How does a binder grip a surface where acidic side chains, which prefer water, sit beside aromatic rings, which prefer burial, and loops offer bare backbone? That is the problem this site on a bacterial phage P1-related protein poses for a nanobody (VHH). Every structure and binding outcome here is computed, with nothing measured.

Target sequence: MRNQPDWLPPLVLLEDCGGDWDRYLETIYAYFKKDFIDSRPLFRGRRIALKRHPVSQGKEATFWHMTSEGKDEATRTPDLRRCERIRWPRPIIEQADAQGLKVWVSVRNKEDRIHIWLEGEDYVVVLAKRKDYVLPWTAFLVIYEHTRRKLRKEFEAYSRSQV

Starting nanobody: QVQLVESGGGLVQPGGSLRLSCAASGVPVGWYPMTWVRQAPGKGPEWIAVIFFGLIEYRTDSTKGRFTISRDNAKNTLYLQMTSLKPEDTALYYCAKVKYINGVSTIQYRGPGTQVTVSS

This is the structural model for those sequences.
Amino acid sequence: MRNQPDWLPPLVLLEDCGGDWDRYLETIYAYFKKDFIDSRPLFRGRRIALKRHPVSQGKEATFWHMTSEGKDEATRTPDLRRCERIRWPRPIIEQADAQGLKVWVSVRNKEDRIHIWLEGEDYVVVLAKRKDYVLPWTAFLVIYEHTRRKLRKEFEAYSRSQV
Amino acid sequence: QVQLVESGGGLVQPGGSLRLSCAASGVPVGWYPMTWVRQAPGKGPEWIAVIFFGLIEYRTDSTKGRFTISRDNAKNTLYLQMTSLKPEDTALYYCAKVKYINGVSTIQYRGPGTQVTVSS
Repeated sequence: MRNQPDWLPPLVLLEDCGGDWDRYLETIYAYFKKDFIDSRPLFRGRRIALKRHPVSQGKEATFWHMTSEGKDEATRTPDLRRCERIRWPRPIIEQADAQGLKVWVSVRNKEDRIHIWLEGEDYVVVLAKRKDYVLPWTAFLVIYEHTRRKLRKEFEAYSRSQV
Repeated sequence: QVQLVESGGGLVQPGGSLRLSCAASGVPVGWYPMTWVRQAPGKGPEWIAVIFFGLIEYRTDSTKGRFTISRDNAKNTLYLQMTSLKPEDTALYYCAKVKYINGVSTIQYRGPGTQVTVSS
């Protein structure tokens, strides 16, 4: 146990499926389905919807965004560290304020994006802001110090603008 | 339907280089473990390397350091860059999608292969 907060579920490891990638992919999708399709989370009182299209291999776009890297749907590749954390976005979204996580809005690709940063694990959940709801967009690990500094500056700038 | 089609084989002199390509359809090569395998007449198949998540596991010591597996996800293509070729590298080379069953790596789909002949 590597300093993971006790309010987060354990990682879903490929080794728990005997290294069987096909079985693993279906396993992590089942968790995603439970958290985002079979139930209805809220973020600060707003309902959470799901980006379904484009569908690939019978799975929704949000699933692929949360488990892979790359900006194009056709060229995305899996990111094992994101896959392992598939159970984390749901509780992070629901408990962001209760756990005192850093939350801010910035513009990405001409859209408002809500970032929820679990600093202790260097994990960020990104939601797209819509008029009446929020849309889980992606989740990623902060690997490089320059990225961490950029995110910190964005949060600080946002926090000042909210006074 | 999965289809894997190899190309780039041929006759090459010892010490030469060759790049094999494996064009895939029906399986995104970036999402599954993929391999190159070679088979010479009268010998069993030799797994050269498995690529998955950008990690490479070399399976044949005699090609390690000379052969490099890679992929281009945008073109959905797997590559084998071969250098310092030797006559003993002469074989049919094919690419394959790997599936692990009970910890054992197996070939789920393969292509027909491309012949590499290293000879003066």

Numbering runs sequentially along each chain, without an antibody scheme. At the start, the binder's CDR1 and CDR2 loops gather around target Trp21, while CDR3 faces target Asp20 and Asp22. Each variant is made from, and compared with, the working design, meaning the best so far.

Gain, loss or no change from p.Phe53Leu in CDR2?

Result: A predicted gain, and Leu53 joins the working design. Phenylalanine lies against target Trp21, Pro78 and Leu80, whereas the smaller leucine keeps only Pro78. Elsewhere, binder Pro28 reaches target Gln57, and binder Trp31 and Tyr32 reach target Leu25. Binder Lys99 loses its salt bridge to target Asp22, and binder Tyr100 leaves target Gly19. Less bulk in CDR2 may let CDR1 settle closer.

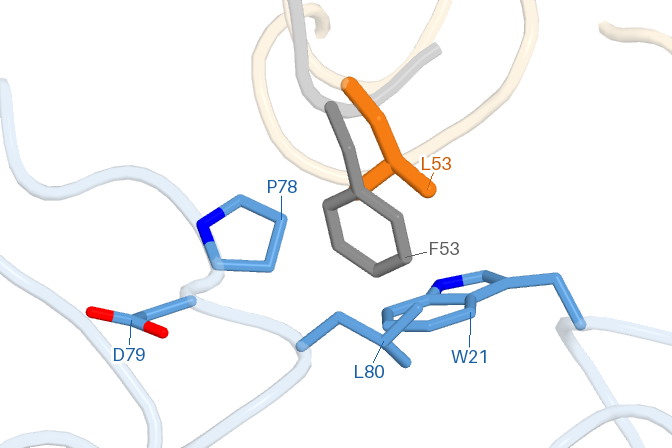
The p.Phe53Leu replacement, with the old side chain gray, the new one orange, and target Trp21, Pro78, Asp79 and Leu80 blue. Each close-up shows one of several predicted models, with close polar atoms joined by dashes; the discussion ignores those that don't recur across predictions.

Predict the consequence of p.Lys99Tyr, in CDR3, for target engagement.

Result: Engagement is predicted to weaken, so lysine stays. Its positive charge pairs with target Asp20, while neutral tyrosine only grazes target Asp22. A ring seems a poor substitute for a charge beside these carboxylates.

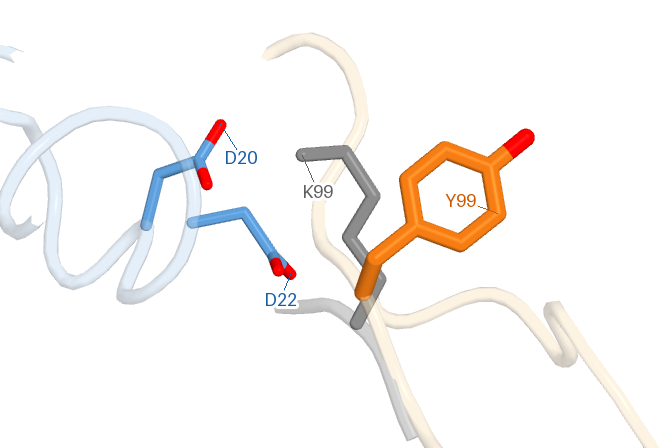
The p.Lys99Tyr replacement beside target Asp20 and Asp22.

What would you expect if p.Asn102Leu were applied to CDR3?

Result: Expect weaker binding; the variant is set aside. Asparagine's backbone hydrogen-bonds to that of target Gly18, but leucine has no lasting contact, although binder Lys99 regains target Asp22. Since leucine has the same backbone groups, the harm may be indirect, through loop shape or an exposed greasy side chain.

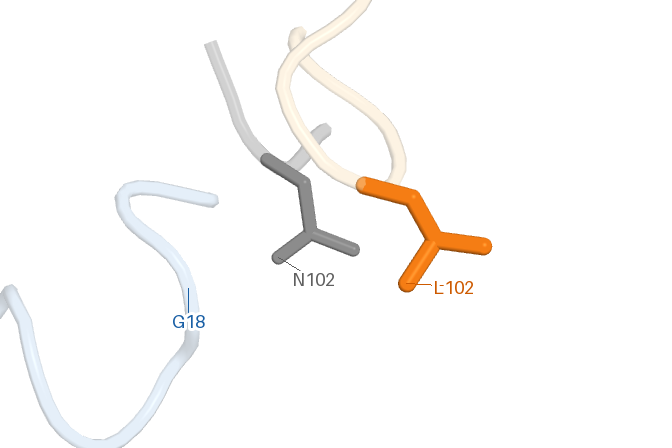
The p.Asn102Leu replacement with target Gly18.

Suppose p.Gly30Leu were introduced into CDR1. What would happen to binding?

Result: Little change is predicted, and glycine stays. Glycine skims target Thr77 and Pro78, while leucine rests against Arg76 and Pro78. Binder Leu53, Asn73 and Ile101 also gain contacts, but binder Trp31 loses its hydrogen bond to the target Arg76 backbone and its contact with Thr77. These changes may roughly cancel.

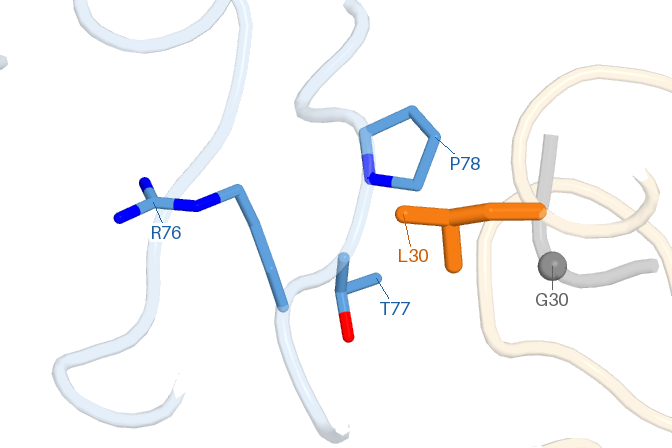
The p.Gly30Leu replacement near target Arg76, Thr77 and Pro78.

Claim: a variant with p.Gly30Ala and p.Tyr32Phe in CDR1 and p.Phe52Trp in CDR2 binds about as well as the working design. True or false?

Result: False; it is predicted to bind worse, and none of the replacements is kept. Ala30 only brushes the target loop from Arg76 to Pro78. Phe32 still meets target Trp21, Asp22 and Leu25 but, lacking the hydroxyl, loses tyrosine's hydrogen bond and packing with Gln57. Trp52 keeps target Trp21 and adds Leu14. The lost bond is a plausible cost, though no single replacement can be blamed.

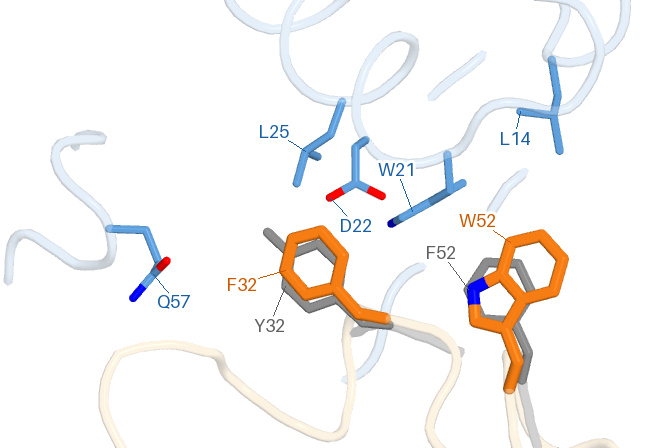
The p.Tyr32Phe and p.Phe52Trp replacements among target Leu14, Trp21, Asp22, Leu25 and Gln57.

Tell me plainly: does p.Tyr32Ile help or harm binding?

Result: It harms predicted binding, so tyrosine stays. Tyrosine spans target Trp21, Asp22, Leu25 and Gln57, hydrogen-bonding to the last. Isoleucine holds none of them, and binder Trp31 also loses target Leu25, though binder Lys99 recovers target Asp22. A short, branched side chain apparently cannot cover what the ring covers.

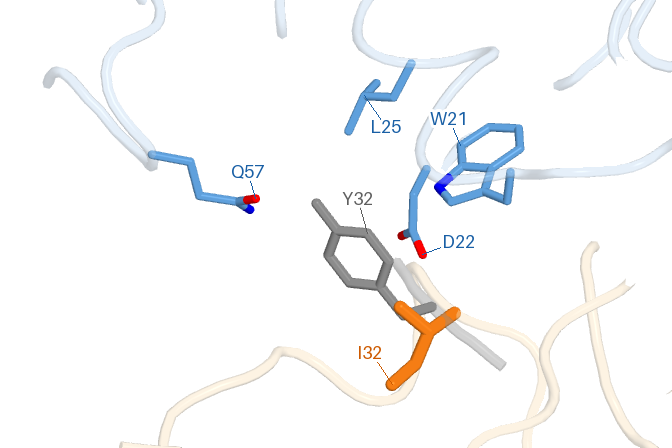
The p.Tyr32Ile replacement with target Trp21, Asp22, Leu25 and Gln57.

Gain, loss or no change from p.Pro28Ser in CDR1?

Result: No appreciable change is predicted, and proline remains. Proline leans on target Gln57, whereas serine finds no consistent partner. That contact therefore seems to contribute little.

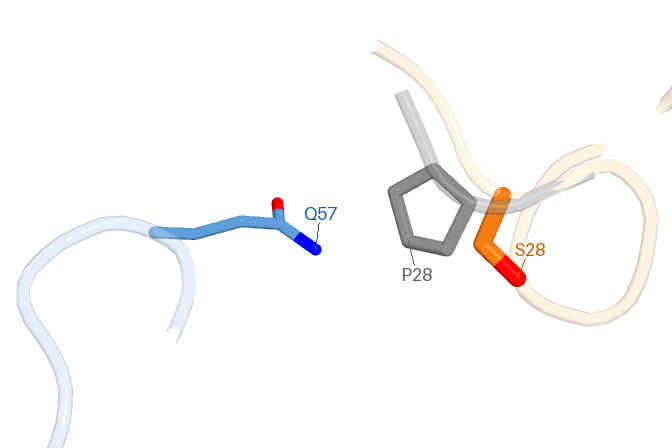
The p.Pro28Ser replacement beside target Gln57.

Predict the consequence for target engagement of p.Gly30His in CDR1 together with p.Asn102Ser in CDR3.

Result: Stronger engagement is predicted, and both enter the working design. His30, much like glycine, makes only glancing contact, here with target Arg76 and Pro78. Where Asn102 bonds backbone to backbone with target Gly18, Ser102 hydrogen-bonds to the Gly18 backbone and pairs its own backbone with Gly19. A small hydroxyl group plausibly suits this exposed glycine loop.

Binder Leu53 also gains target Trp21, and the binder's framework residue Asn73 gains target Ala74. Against that, binder Trp31 releases target Arg76 and Thr77, and binder Tyr32 loses its hydrogen bond to target Gln57, so that bond appears dispensable. The credit belongs to the replacements as a pair.

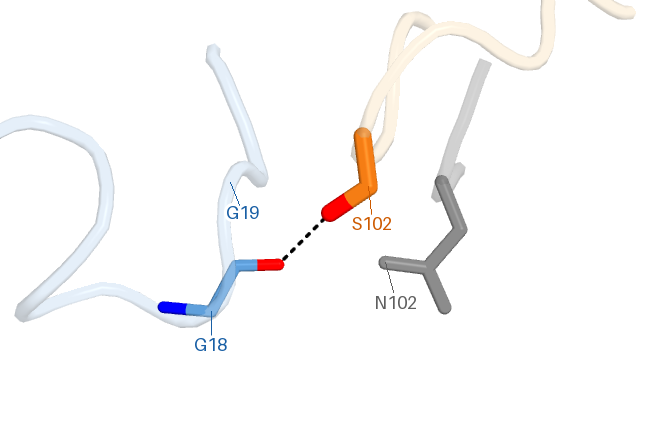
The p.Asn102Ser replacement near target Gly18 and Gly19, with the old binder overlaid on the new pose.

What would you expect if p.Trp31Val were applied to CDR1?

Result: Expect weaker binding, so the working design is unchanged. Tryptophan spreads across target Leu25, Trp64, Thr67, Ser68 and Pro78. Valine preserves the backbone hydrogen bond to target Trp21 but packs only against Trp64 and Pro78. Binder His30 gains a hydrogen bond to the target Arg76 backbone, while binder Asn73 loses its hold on target Ala74 and Arg76. Reduced packing may be the cost in this setting.

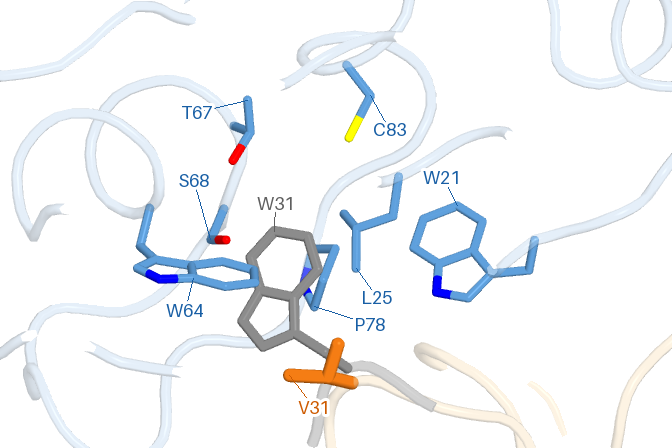
The p.Trp31Val replacement among target Trp21, Leu25, Trp64, Thr67, Ser68 and Pro78.

Suppose p.Trp31Val were introduced along with p.Lys99Arg and p.Ser102Asn in CDR3. What would happen to binding?

Result: It is predicted to improve, and all three are carried forward. Val31 sheds the same packing as before. Lys99 bridges target Asp20 and Asp22 at this stage, whereas Arg99 bridges Asp20 and lies against Asp22. The restored Asn102 gives up serine's bonds to target Gly18 and Gly19 and has no stable contact. Binder His30 now hydrogen-bonds to the backbone of target Ala74 and Arg76 and rests on Thr75, as binder Asn73 lets go of target Ala74 and Arg76.

Because valine alone fares worse, the CDR3 replacements together appear to make the difference. Arginine's broad, flat charged group may fit the acidic patch well, but its effect cannot be separated from that of Asn102.

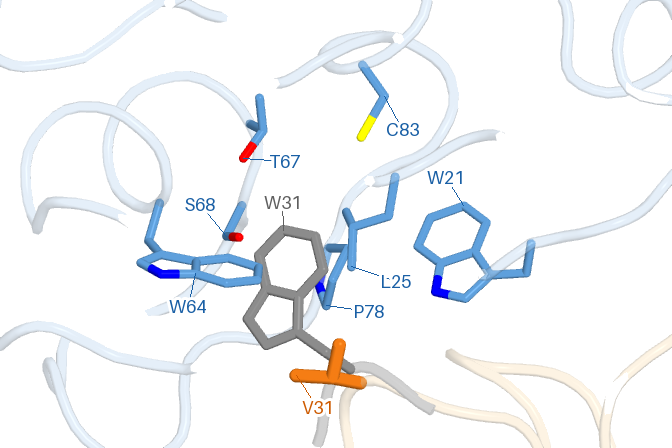
The p.Trp31Val replacement in the combined variant, with target Trp21, Leu25, Trp64, Thr67, Ser68 and Pro78.

Claim: the p.His30Pro variant and the working design bind about equally. True or false?

Result: True, about equally in the prediction, and histidine stays. Proline cannot donate histidine's hydrogen bonds to the backbone of target Ala74 and Arg76, and it only skims that loop. The contacts do not explain why this costs so little.

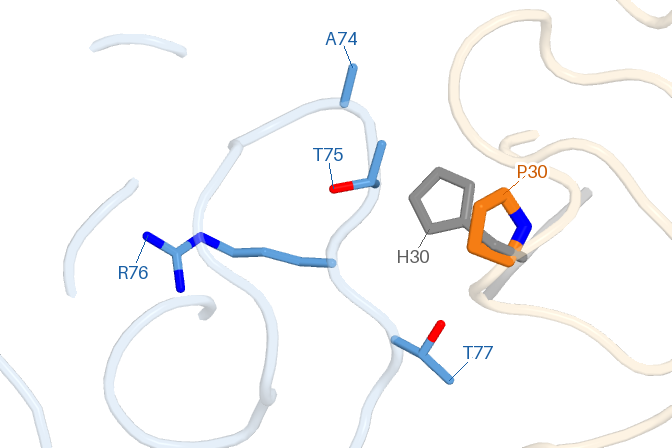
The p.His30Pro replacement beside target Ala74, Thr75, Arg76 and Thr77.

Tell me plainly: does p.Lys97Asn, in CDR3, help or harm binding?

Result: It harms predicted binding greatly, and lysine is retained. Lysine forms a salt bridge with target Asp22. The shorter, neutral asparagine makes no lasting contact, and the binder shifts on the target, suggesting that this charge pair helps set its position.

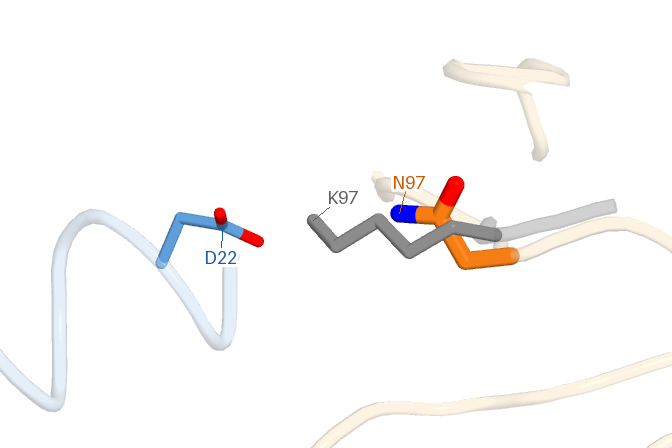
The p.Lys97Asn replacement with target Asp22.

Gain, loss or no change from p.Arg99Gly with p.Tyr100Arg, both in CDR3?

Result: A large predicted loss, and neither is kept. Gly99 forfeits arginine's salt bridge to target Asp20 and its contact with Asp22. Arg100 presses against target Gly19 and Asp20, which tyrosine only brushes, and hydrogen-bonds to the Gly18 backbone. Binder Pro33 also gains target Trp21. Moving the charge along by a residue does not restore the bridge, and glycine may loosen the loop, though the replacements' effects are not separated.

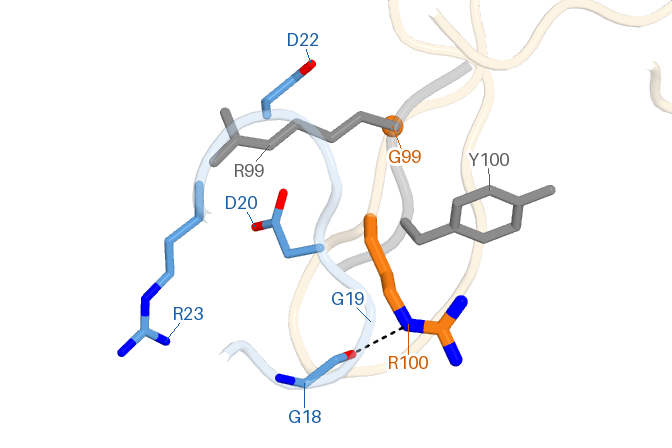
The p.Arg99Gly and p.Tyr100Arg replacements near target Gly18, Gly19, Asp20, Asp22 and Arg23.

Predict the consequence of p.Arg99Val for target engagement.

Result: Far weaker engagement is predicted, so arginine stays. The variant cannot be placed reliably on the target, leaving its contacts unknown. Valine has neither the charge nor the reach for arginine's bridge to target Asp20, a likely cause given how tyrosine and glycine fare here.

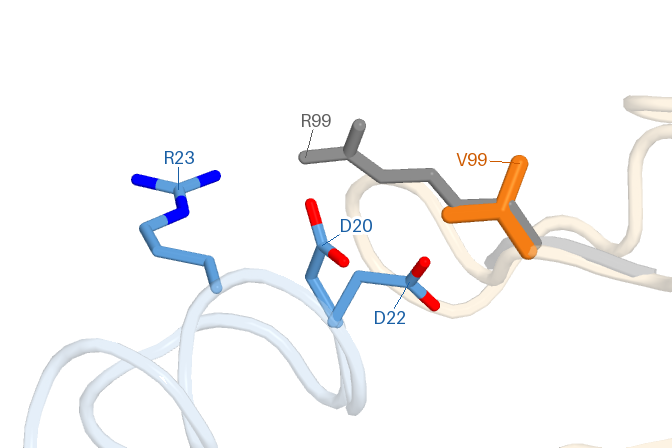
The p.Arg99Val variant overlaid on the earlier design's pose, with target Asp20, Asp22 and Arg23.

What would you expect if p.Phe52Ile were applied to CDR2?

Result: Expect weaker binding; phenylalanine remains. Its ring sits against target Trp21, while isoleucine makes no dependable contact. Being hydrophobic is apparently not enough without the ring's reach and flat face.

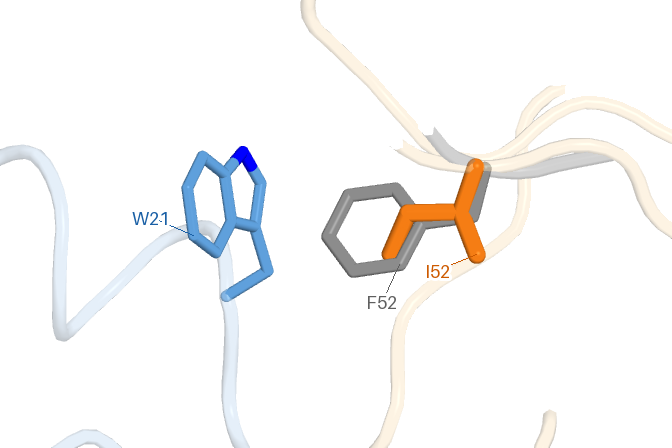
The p.Phe52Ile replacement beside target Trp21.

The best design overall carries p.Gly30His, p.Trp31Val, p.Phe53Leu and p.Lys99Arg. It is predicted to bind far better than the start, and its interface is modelled with confidence.

Final sequence: QVQLVESGGGLVQPGGSLRLSCAASGVPVHVYPMTWVRQAPGKGPEWIAVIFLGLIEYRTDSTKGRFTISRDNAKNTLYLQMTSLKPEDTALYYCAKVRYINGVSTIQYRGPGTQVTVSS

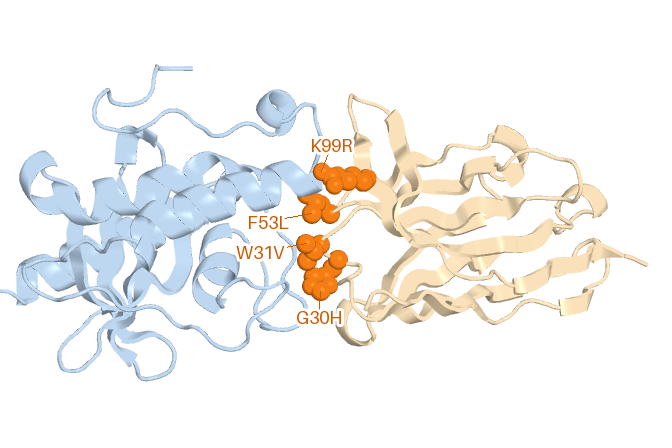
The whole final complex, with the target pale blue, the binder pale orange, and side chains that differ from the start as orange spheres.

What does this target want from a binder? Above all, the predictions favor long, positive side chains in CDR3: Lys97 facing target Asp22, and arginine or lysine at 99 facing target Asp20. Around target Trp21 they favor aromatic rings at binder positions 32 and 52, with leucine preferred to phenylalanine at 53. Binder position 31 supplies a backbone hydrogen bond to target Trp21 and hydrophobic packing against Trp64 and Pro78, although valine there comes out ahead only alongside Arg99 and Asn102. Binder positions 28 and 30 are more forgiving. The predictions argue against removing the charge at 97 or 99, exchanging the rings at 32 or 52 for isoleucine, and placing leucine at 102.